The target is the GAF domain of a phosphoenolpyruvate-dependent phosphotransferase system protein from Escherichia coli.

Target sequence: MLTRLREIVEKVASAPRLNEALNILVTDICLAMDTEVCSVYLADHDRRCYYLMATRGLKKPRGRTVTLAFDEGIVGLVGRLAEPINLADAQKHPSFKYIPSVKEERFRAFLGVPIIQRRQLLGVLVV

Starting binder sequence: MLEEEWEEAKPAIRKFLKTLEKTDDVEEIQDKAFEIVEENEDNTVLQIIISLLLMLLPILSKQ

Computed backbone of the complex, before any changes:
């Protein structure tokens, strides 16, 4: 029953670097949820921004750090509300923010889920 | 910095894997994940990894 989860965890635990572990997770989350895109953002509370740590479906960063401010875009809204946001057409949402550096092109559906542990916002998962 | 946290996180993730190898009980797996997070409260990387795995757990348990 949970054979796929065991396989995912085995791959993650064997990854030599963090970005490789996160790339495994976004890939397998995409597959499990049947989505086109999956991205993980980590919150930096000192700088009040999110860092795009891993993505499947968006254009790969070329060694550049992609950031979003806490008040920027739908990702920022997910973090401020600390609640999932599910949109059928994210481009029509008032908080939509186009991020040219990742060429977040014509993705219409958006599901953002806050990553919270011990009542602390750690990041945002976008599918 | 983050890679140092990742090196410290790997043993905890393997501990979680051992639980997954022993049981299919979703509640037992969730309890172990929370235990690991509690034991490693200073490791943000581990908490993110465990949180993502916890999000996958209910999805994959239905298949």
């Amino acid at each position: 029953m949970l054979t796929r989860l065991r396989e995912i965890v085995e791959k993650v635990a064997s990854a030599p670097r963090l970005n490789e572990a996160l790339n495994i997770l976004v890939t397998d989350i995409c597959l499990a949820m049947d989505t086109e895109v999956c991205s993980v953002y980590l919150a930096d509370h000192d700088r009040r921004c999110y860092y795009l740590m891993a993505t499947r479906g968006l254009k790969k960063p070329r060694g550049r750090t992609v950031t979003l401010a806490f008040d920027e875009g739908i990702v920022g809204l997910v973090g401020r509300l600390a609640e999932p946001i599910n949109l059928a057409d994210a481009q029509k949402h008032p908080s939509f923010k186009y991020i040219p550096s990742v060429k977040e092109e014509r993705f219409r559906a958006f599901l953002g889920v806050p990553i919270i542990q011990r009542r602390q916002l750690l990041g945002v998962l976008v599918v | 910095m983050l890679e140092e946290e990742w090196e410290e996180a790997k043993p905890a993730i393997r501990k979680f894997l051992k639980t997954l190898e022993k049981t299919d009980d979703v509640e037992e797996i969730q309890d172990k994940a929370f235990e690991i997070v509690e034991e490693n409260e200073d490791n943000t990387v581990l908490q993110i990894i465990i949180s993502l795995l916890l999000m996958l757990l209910p999805i994959l348990s239905k298949q």

All structures and changes in binding described here are computed predictions, and none has been confirmed by measurement.

What happens when the binder changes E to W at position 38, M to V at 55 and L to V at 56?

Prediction: The mutant is computed to be about neutral, so the starting sequence remains the working design. W38 rests against target R118 and adds a backbone hydrogen bond, but the short valines give up target I8, I29, V113 and I115, with V55 touching L125 instead. Gains and losses may cancel.

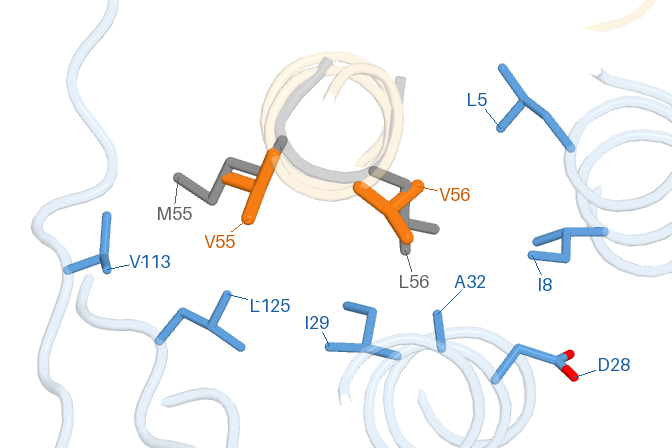
M to V at position 55 and L to V at 56, with old side chains gray, new ones orange, and target residues including I8, I29 and L125 blue. Only one of the repeated predictions is pictured each time, with dashes for its possible hydrogen bonds; the description keeps to bonds found in a majority of the models.

What about E to Q at position 7, T to K at 44, I to V at 48 and M to F at 55?

Prediction: This set is predicted to strengthen binding and enters the working design. Q7 hydrogen-bonds to the backbone of target P16, K44 lies against target L122, and V48 keeps isoleucine's partners. F55 trades target V113 and I115 for I29, M33 and L125, a hydrophobic patch that plausibly suits an aromatic ring, though no replacement can be credited alone.

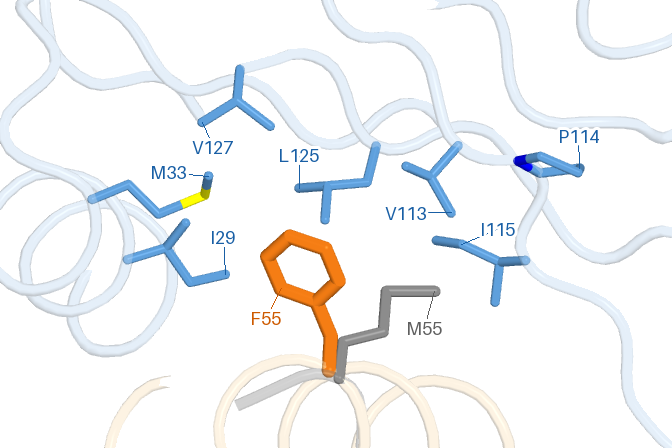
M to F at position 55, with target I29, M33, V113, I115 and L125.

How does the binder respond to L to Y at position 2, E to Y at 3, E to D at 21 and Q to D at 47?

Prediction: Computed binding hardly changes, and the working design stays. D21 and D47 form salt bridges with target R6 and R118, respectively, and Y2 reaches target M53. However, Y3 loses glutamate's hold on target R17 and L18, and nearby hydrogen bonds to the target backbone disappear, perhaps offsetting the new charge pairs.

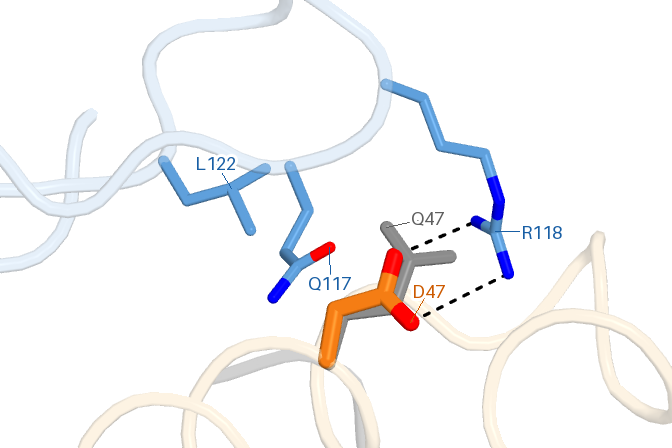
Q to D at position 47, with target Q117, R118 and L122.

What follows from V to I at position 37, Q to H at 47, L to M at 52 and L to F at 53?

Prediction: No clear change in binding is predicted, so none is kept. F53 extends to target V12 and L25, while M52 loses target L125 and I37 largely withdraws. H47 gains a hydrogen bond to target Q117 as binder S51 loses its own.

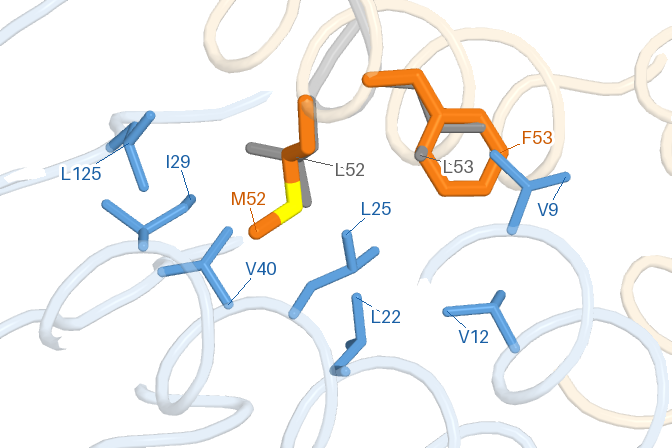
L to M at position 52 and L to F at 53, with target V9, V12, L25 and V40.

What if the replacements are L to V at position 2, K to F at 10, V to F at 48 and S to Y at 51?

Prediction: The mutant is computed to be unfavorable and is dropped. V2 still meets target L18, and F48 and Y51 spread over more of the target, including I115. But F10 loses lysine's hydrogen bond to the backbone of target A15, and binder V37 and E41 no longer nestle against target R118. The added bulk may disturb the surrounding fit.

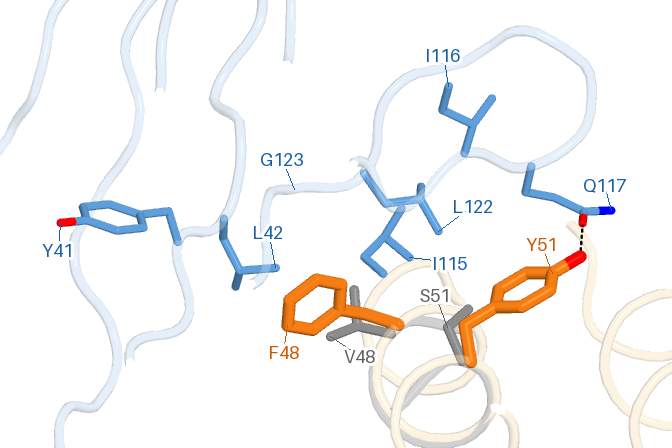
V to F at position 48 and S to Y at 51, with target L42, I115, Q117 and L122.

How do E to D at position 38 and L to F at 60 fare?

Prediction: Together they are predicted to weaken binding and are left out. D38 gains a salt bridge with target R118, and F60 adds target I8 and A32. Elsewhere, target R6 loses its salt bridge to binder D24 and its contacts with binder L20, which may outweigh those gains.

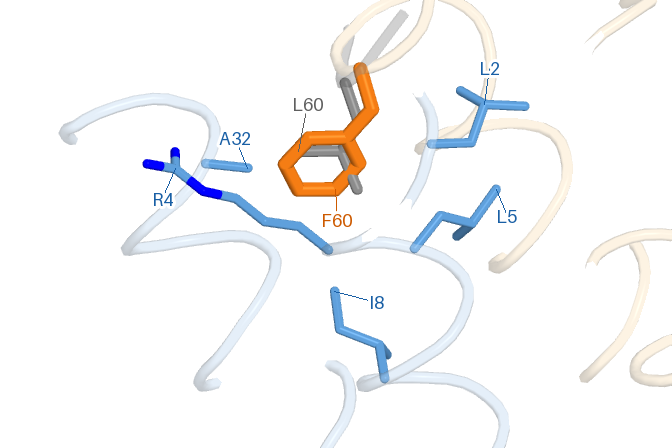
L to F at position 60, with target R4, L5, I8 and A32.

What comes of W to D at position 6 with I to W at 13?

Prediction: This mutant is predicted to weaken binding greatly and is discarded. Binder W6 lies among target V12, R17, L18 and A21 and hydrogen-bonds to the A15 backbone. D6 retains only R17 and L18, bonding to the latter's backbone, while W13 picks up target V12. A small, charged side chain probably suits this partly hydrophobic site poorly, although the bulk of W13 could also contribute.

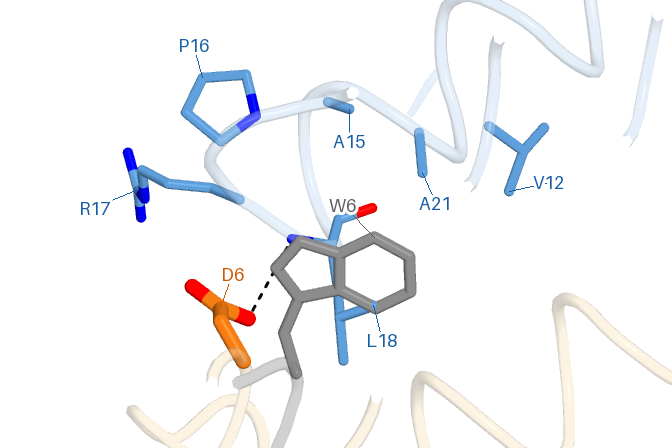
W to D at position 6, with target V12, A15, R17, L18 and A21.

What is the effect of W to F at position 6, Q to E at 7, E to K at 41 and V to I at 48?

Prediction: The computed effect is roughly neutral, leaving the working design unchanged. F6 covers much of tryptophan's site without its hydrogen bond, suggesting that a smaller ring suffices, and I48 keeps valine's partners. E7 loses the hydrogen bond to target P16 and K41 puts a like charge beside target R118, but a new salt bridge from binder R14 to target E10 may compensate.

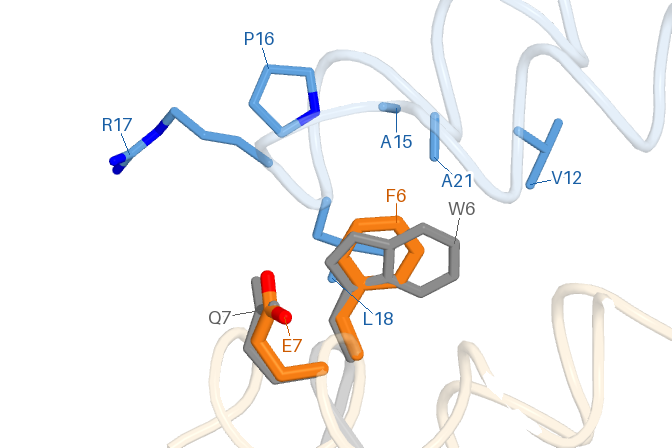
W to F at position 6 and Q to E at 7, with target A15, P16, R17 and L18.

Where do L to Y at position 17, E to D at 41 and L to A at 52 lead?

Prediction: They are computed to be unfavorable and are not retained. Y17 and D41 preserve their predecessors' contacts, but A52 touches only target L25, losing V40 and L125. Alanine may leave this hydrophobic space underfilled.

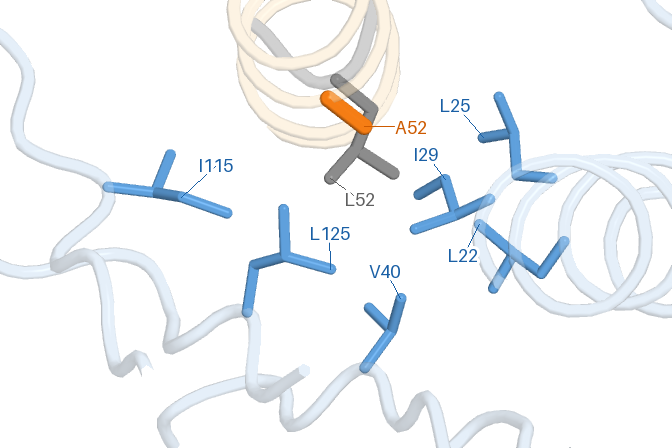
L to A at position 52, with target L25, V40 and L125.

And L to V at position 20 with L to M at 52?

Prediction: Binding is predicted to weaken, so the working design stands. The shorter V20 no longer reaches target V9, and M52 keeps target L25 and V40 but loses L125. Thinner hydrophobic packing at either site could be responsible.

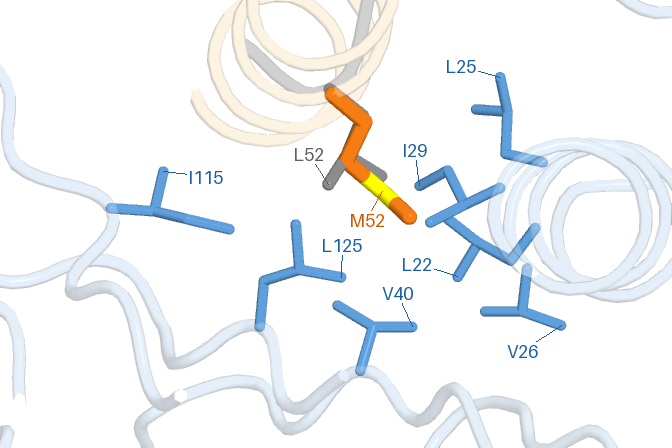
L to M at position 52, with target L25, V40 and L125.

What results from W to F at position 6, E to D at 41, K to S at 44 and L to I at 54?

Prediction: This combination is computed to be unfavorable and is set aside. F6 gives up target V12 and the hydrogen bond to A15, D41 lacks the salt bridge to target R118, and S44 only grazes target L122. Position 54 has little contact either way. Several small losses may add up.

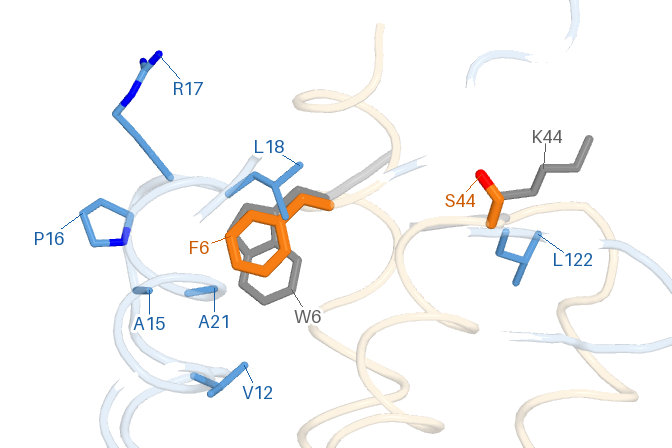
W to F at position 6 and K to S at 44, with target A15, L18 and L122.

How does a mutant with E to P at position 41, L to M at 52 and I to V at 59 compare?

Prediction: It is computed to be favorable and becomes the working design. P41 touches target R118 without a salt bridge, M52 again loses target L125, and V59 keeps target A32 and M33. These contacts do not explain the gain. The binder may settle differently, since its E38, V48 and L53 now meet target R118, I115 and L25, respectively.

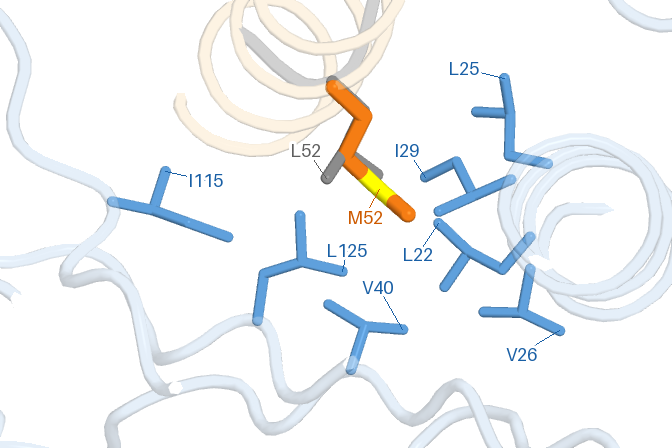
L to M at position 52, with target L25, I29, V40 and I115.

What happens with V to E at position 37 and L to I at 60?

Prediction: The pair is predicted to weaken binding and is dropped. E37 loses contact with target R118 despite its complementary charge, and binder E38 loses its salt bridge there. I60 lets go of target R4, and binder S51 stops hydrogen-bonding to target Q117. Either replacement could carry the cost.

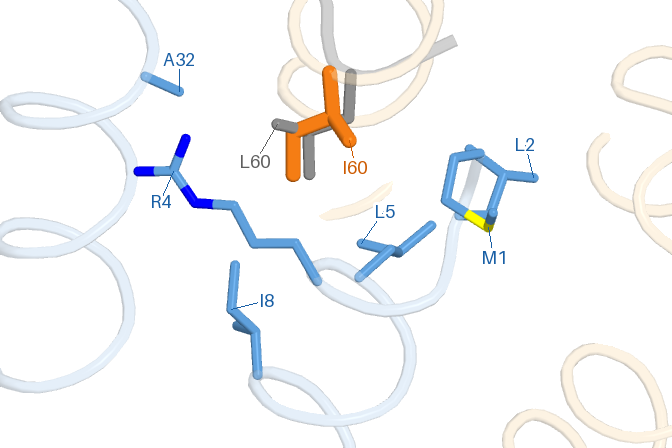
L to I at position 60, with target R4, L5 and I8.

What about V to I at position 37 and L to H at 57?

Prediction: Modelled binding stays about level, and neither is adopted. I37 keeps target Q117 and R118, while H57 holds target L5 but loses target L2. Binder D24 now touches that leucine, possibly making up the difference.

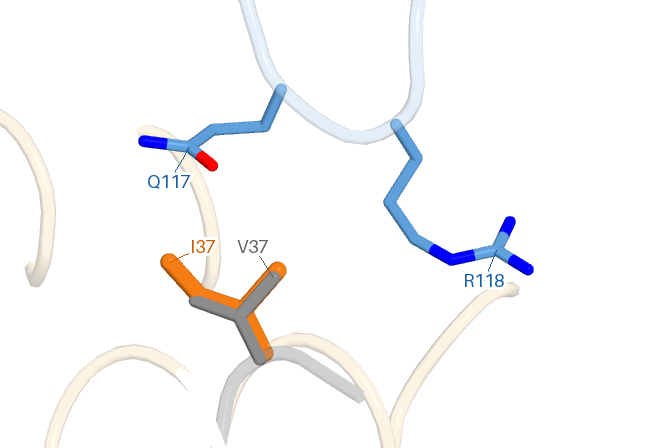
V to I at position 37, with target Q117 and R118.

How do F to M at position 16, V to Q at 37 and S to H at 51 play out?

Prediction: The mutant is computed to be slightly unfavorable and is not kept. H51 adds contact with target I115 and a hydrogen bond to the I116 backbone, and Q37 hydrogen-bonds to target Q117. Yet Q37 leaves target R118 and M16 leaves target V9, so the new polar contacts may not quite repay the lost packing.

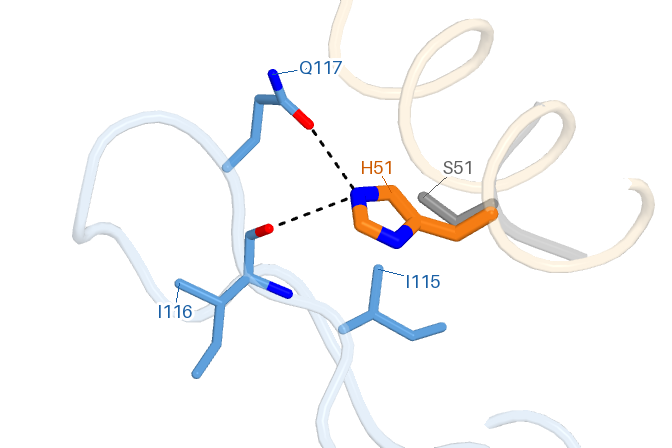
S to H at position 51, with target I115, I116 and Q117.

What follows from D to E at position 24 and M to L at 52?

Prediction: They are computed to be about neutral, and the working design holds. E24 exchanges the salt bridge with target R6 for contact with target M1. L52 regains target L125, while binder V48 and L53 lose target I115 and L25. Both leucine and methionine appear workable at position 52.

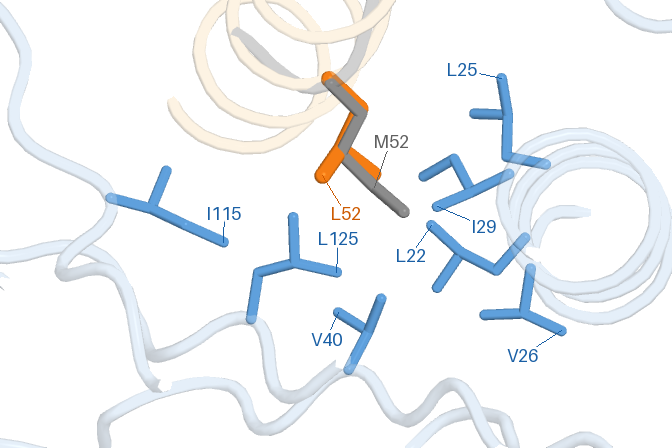
M to L at position 52, with target L25, V40 and L125.

What if the binder takes L to V at position 20, V to I at 37, Q to H at 47 and L to F at 60?

Prediction: Little change in binding is expected, and nothing is carried forward. V20 again loses target V9, while I37 keeps valine's partners. H47 adds target L122 and F60 adds target I8 and A32, which may balance the loss.

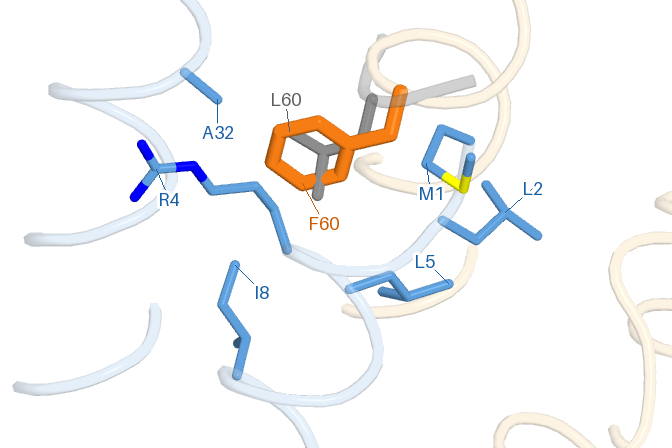
L to F at position 60, with target R4, L5, I8 and A32.

What comes of W to F at position 6 with V to I at 59?

Prediction: These replacements are predicted to strengthen binding, and both join the working design. F6 sits against target A15, R17, L18 and A21 without tryptophan's hydrogen bond, I59 keeps target A32 and M33, and binder M52 gains target I29. Isoleucine may fill its site more fully, but the contacts offer no clear explanation. F6 also appears in neutral and unfavorable mutants, so it cannot take the credit alone.

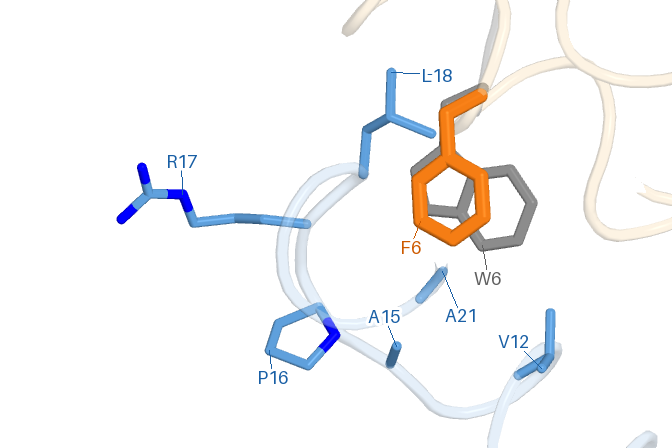
W to F at position 6, with target A15, R17, L18 and A21.

How do V to I at position 37, I to V at 59 and L to F at 60 fare?

Prediction: The mutant is computed to be roughly neutral and is not adopted. I37 keeps the same partners, V59 loses target M33, and F60 adds target I8 and A32, apparently an even trade.

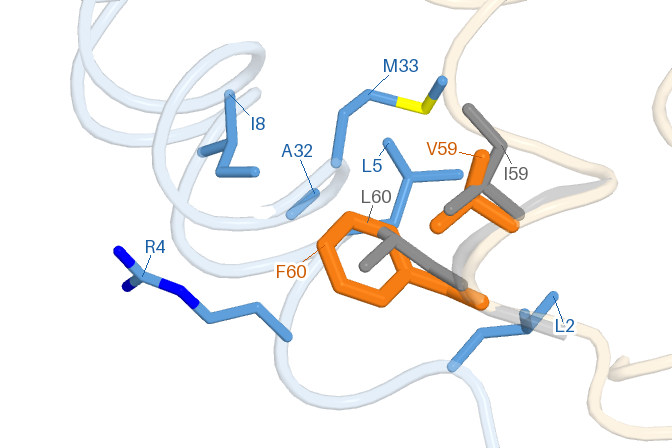
I to V at position 59 and L to F at 60, with target L5, I8, A32 and M33.

The best design overall is this working design: MLEEEFQEAKPAIRKFLKTLEKTDDVEEIQDKAFEIVEENPDNKVLQVIISMLLFLLPILSKQ

It carries W to F at position 6, E to Q at 7, E to P at 41, T to K at 44, I to V at 48, L to M at 52 and M to F at 55, with position 59 back at isoleucine. Together these are predicted to strengthen binding greatly over the start, and the interface is modelled with confidence.

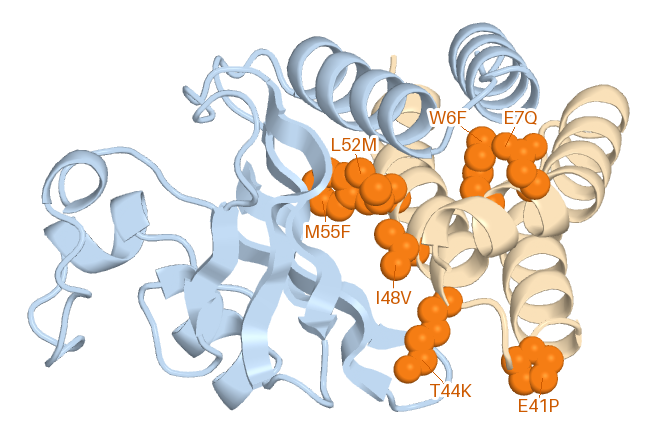
The final complex, with the target pale blue, the binder pale orange and side chains that differ from the start as orange spheres.

What does this target want from a binder? Because replacements come in groups, preferences at single positions are inferences. The predictions favor a hydrophobic face on the binder's third helix: valine or isoleucine at 48 against target L42 and L122, methionine or leucine at 52 against target L25 and V40, and phenylalanine at 55 against target I29, M33 and L125. Isoleucine or valine at 59 and leucine at 60 extend that face.

On the first helix, they favor an aromatic ring at 6, hydrogen-bond donors at 7 and 10 for the backbone of target P16 and A15, and hydrophobic side chains at 16, 17 and 20 that reach target V9. Acidic residues at 24 and 38 pair with target R6 and R118, while a compact nonpolar residue at 37 and serine at 51 suit the area around target Q117.

The predictions most strongly disfavor aspartate at 6 combined with tryptophan at 13. They also count against mutants with alanine at 52, polar residues at 37, or aromatic rings added together at 10, 48 and 51. An extra salt bridge or larger side chain tends to bring no predicted benefit when existing contacts are lost along the way.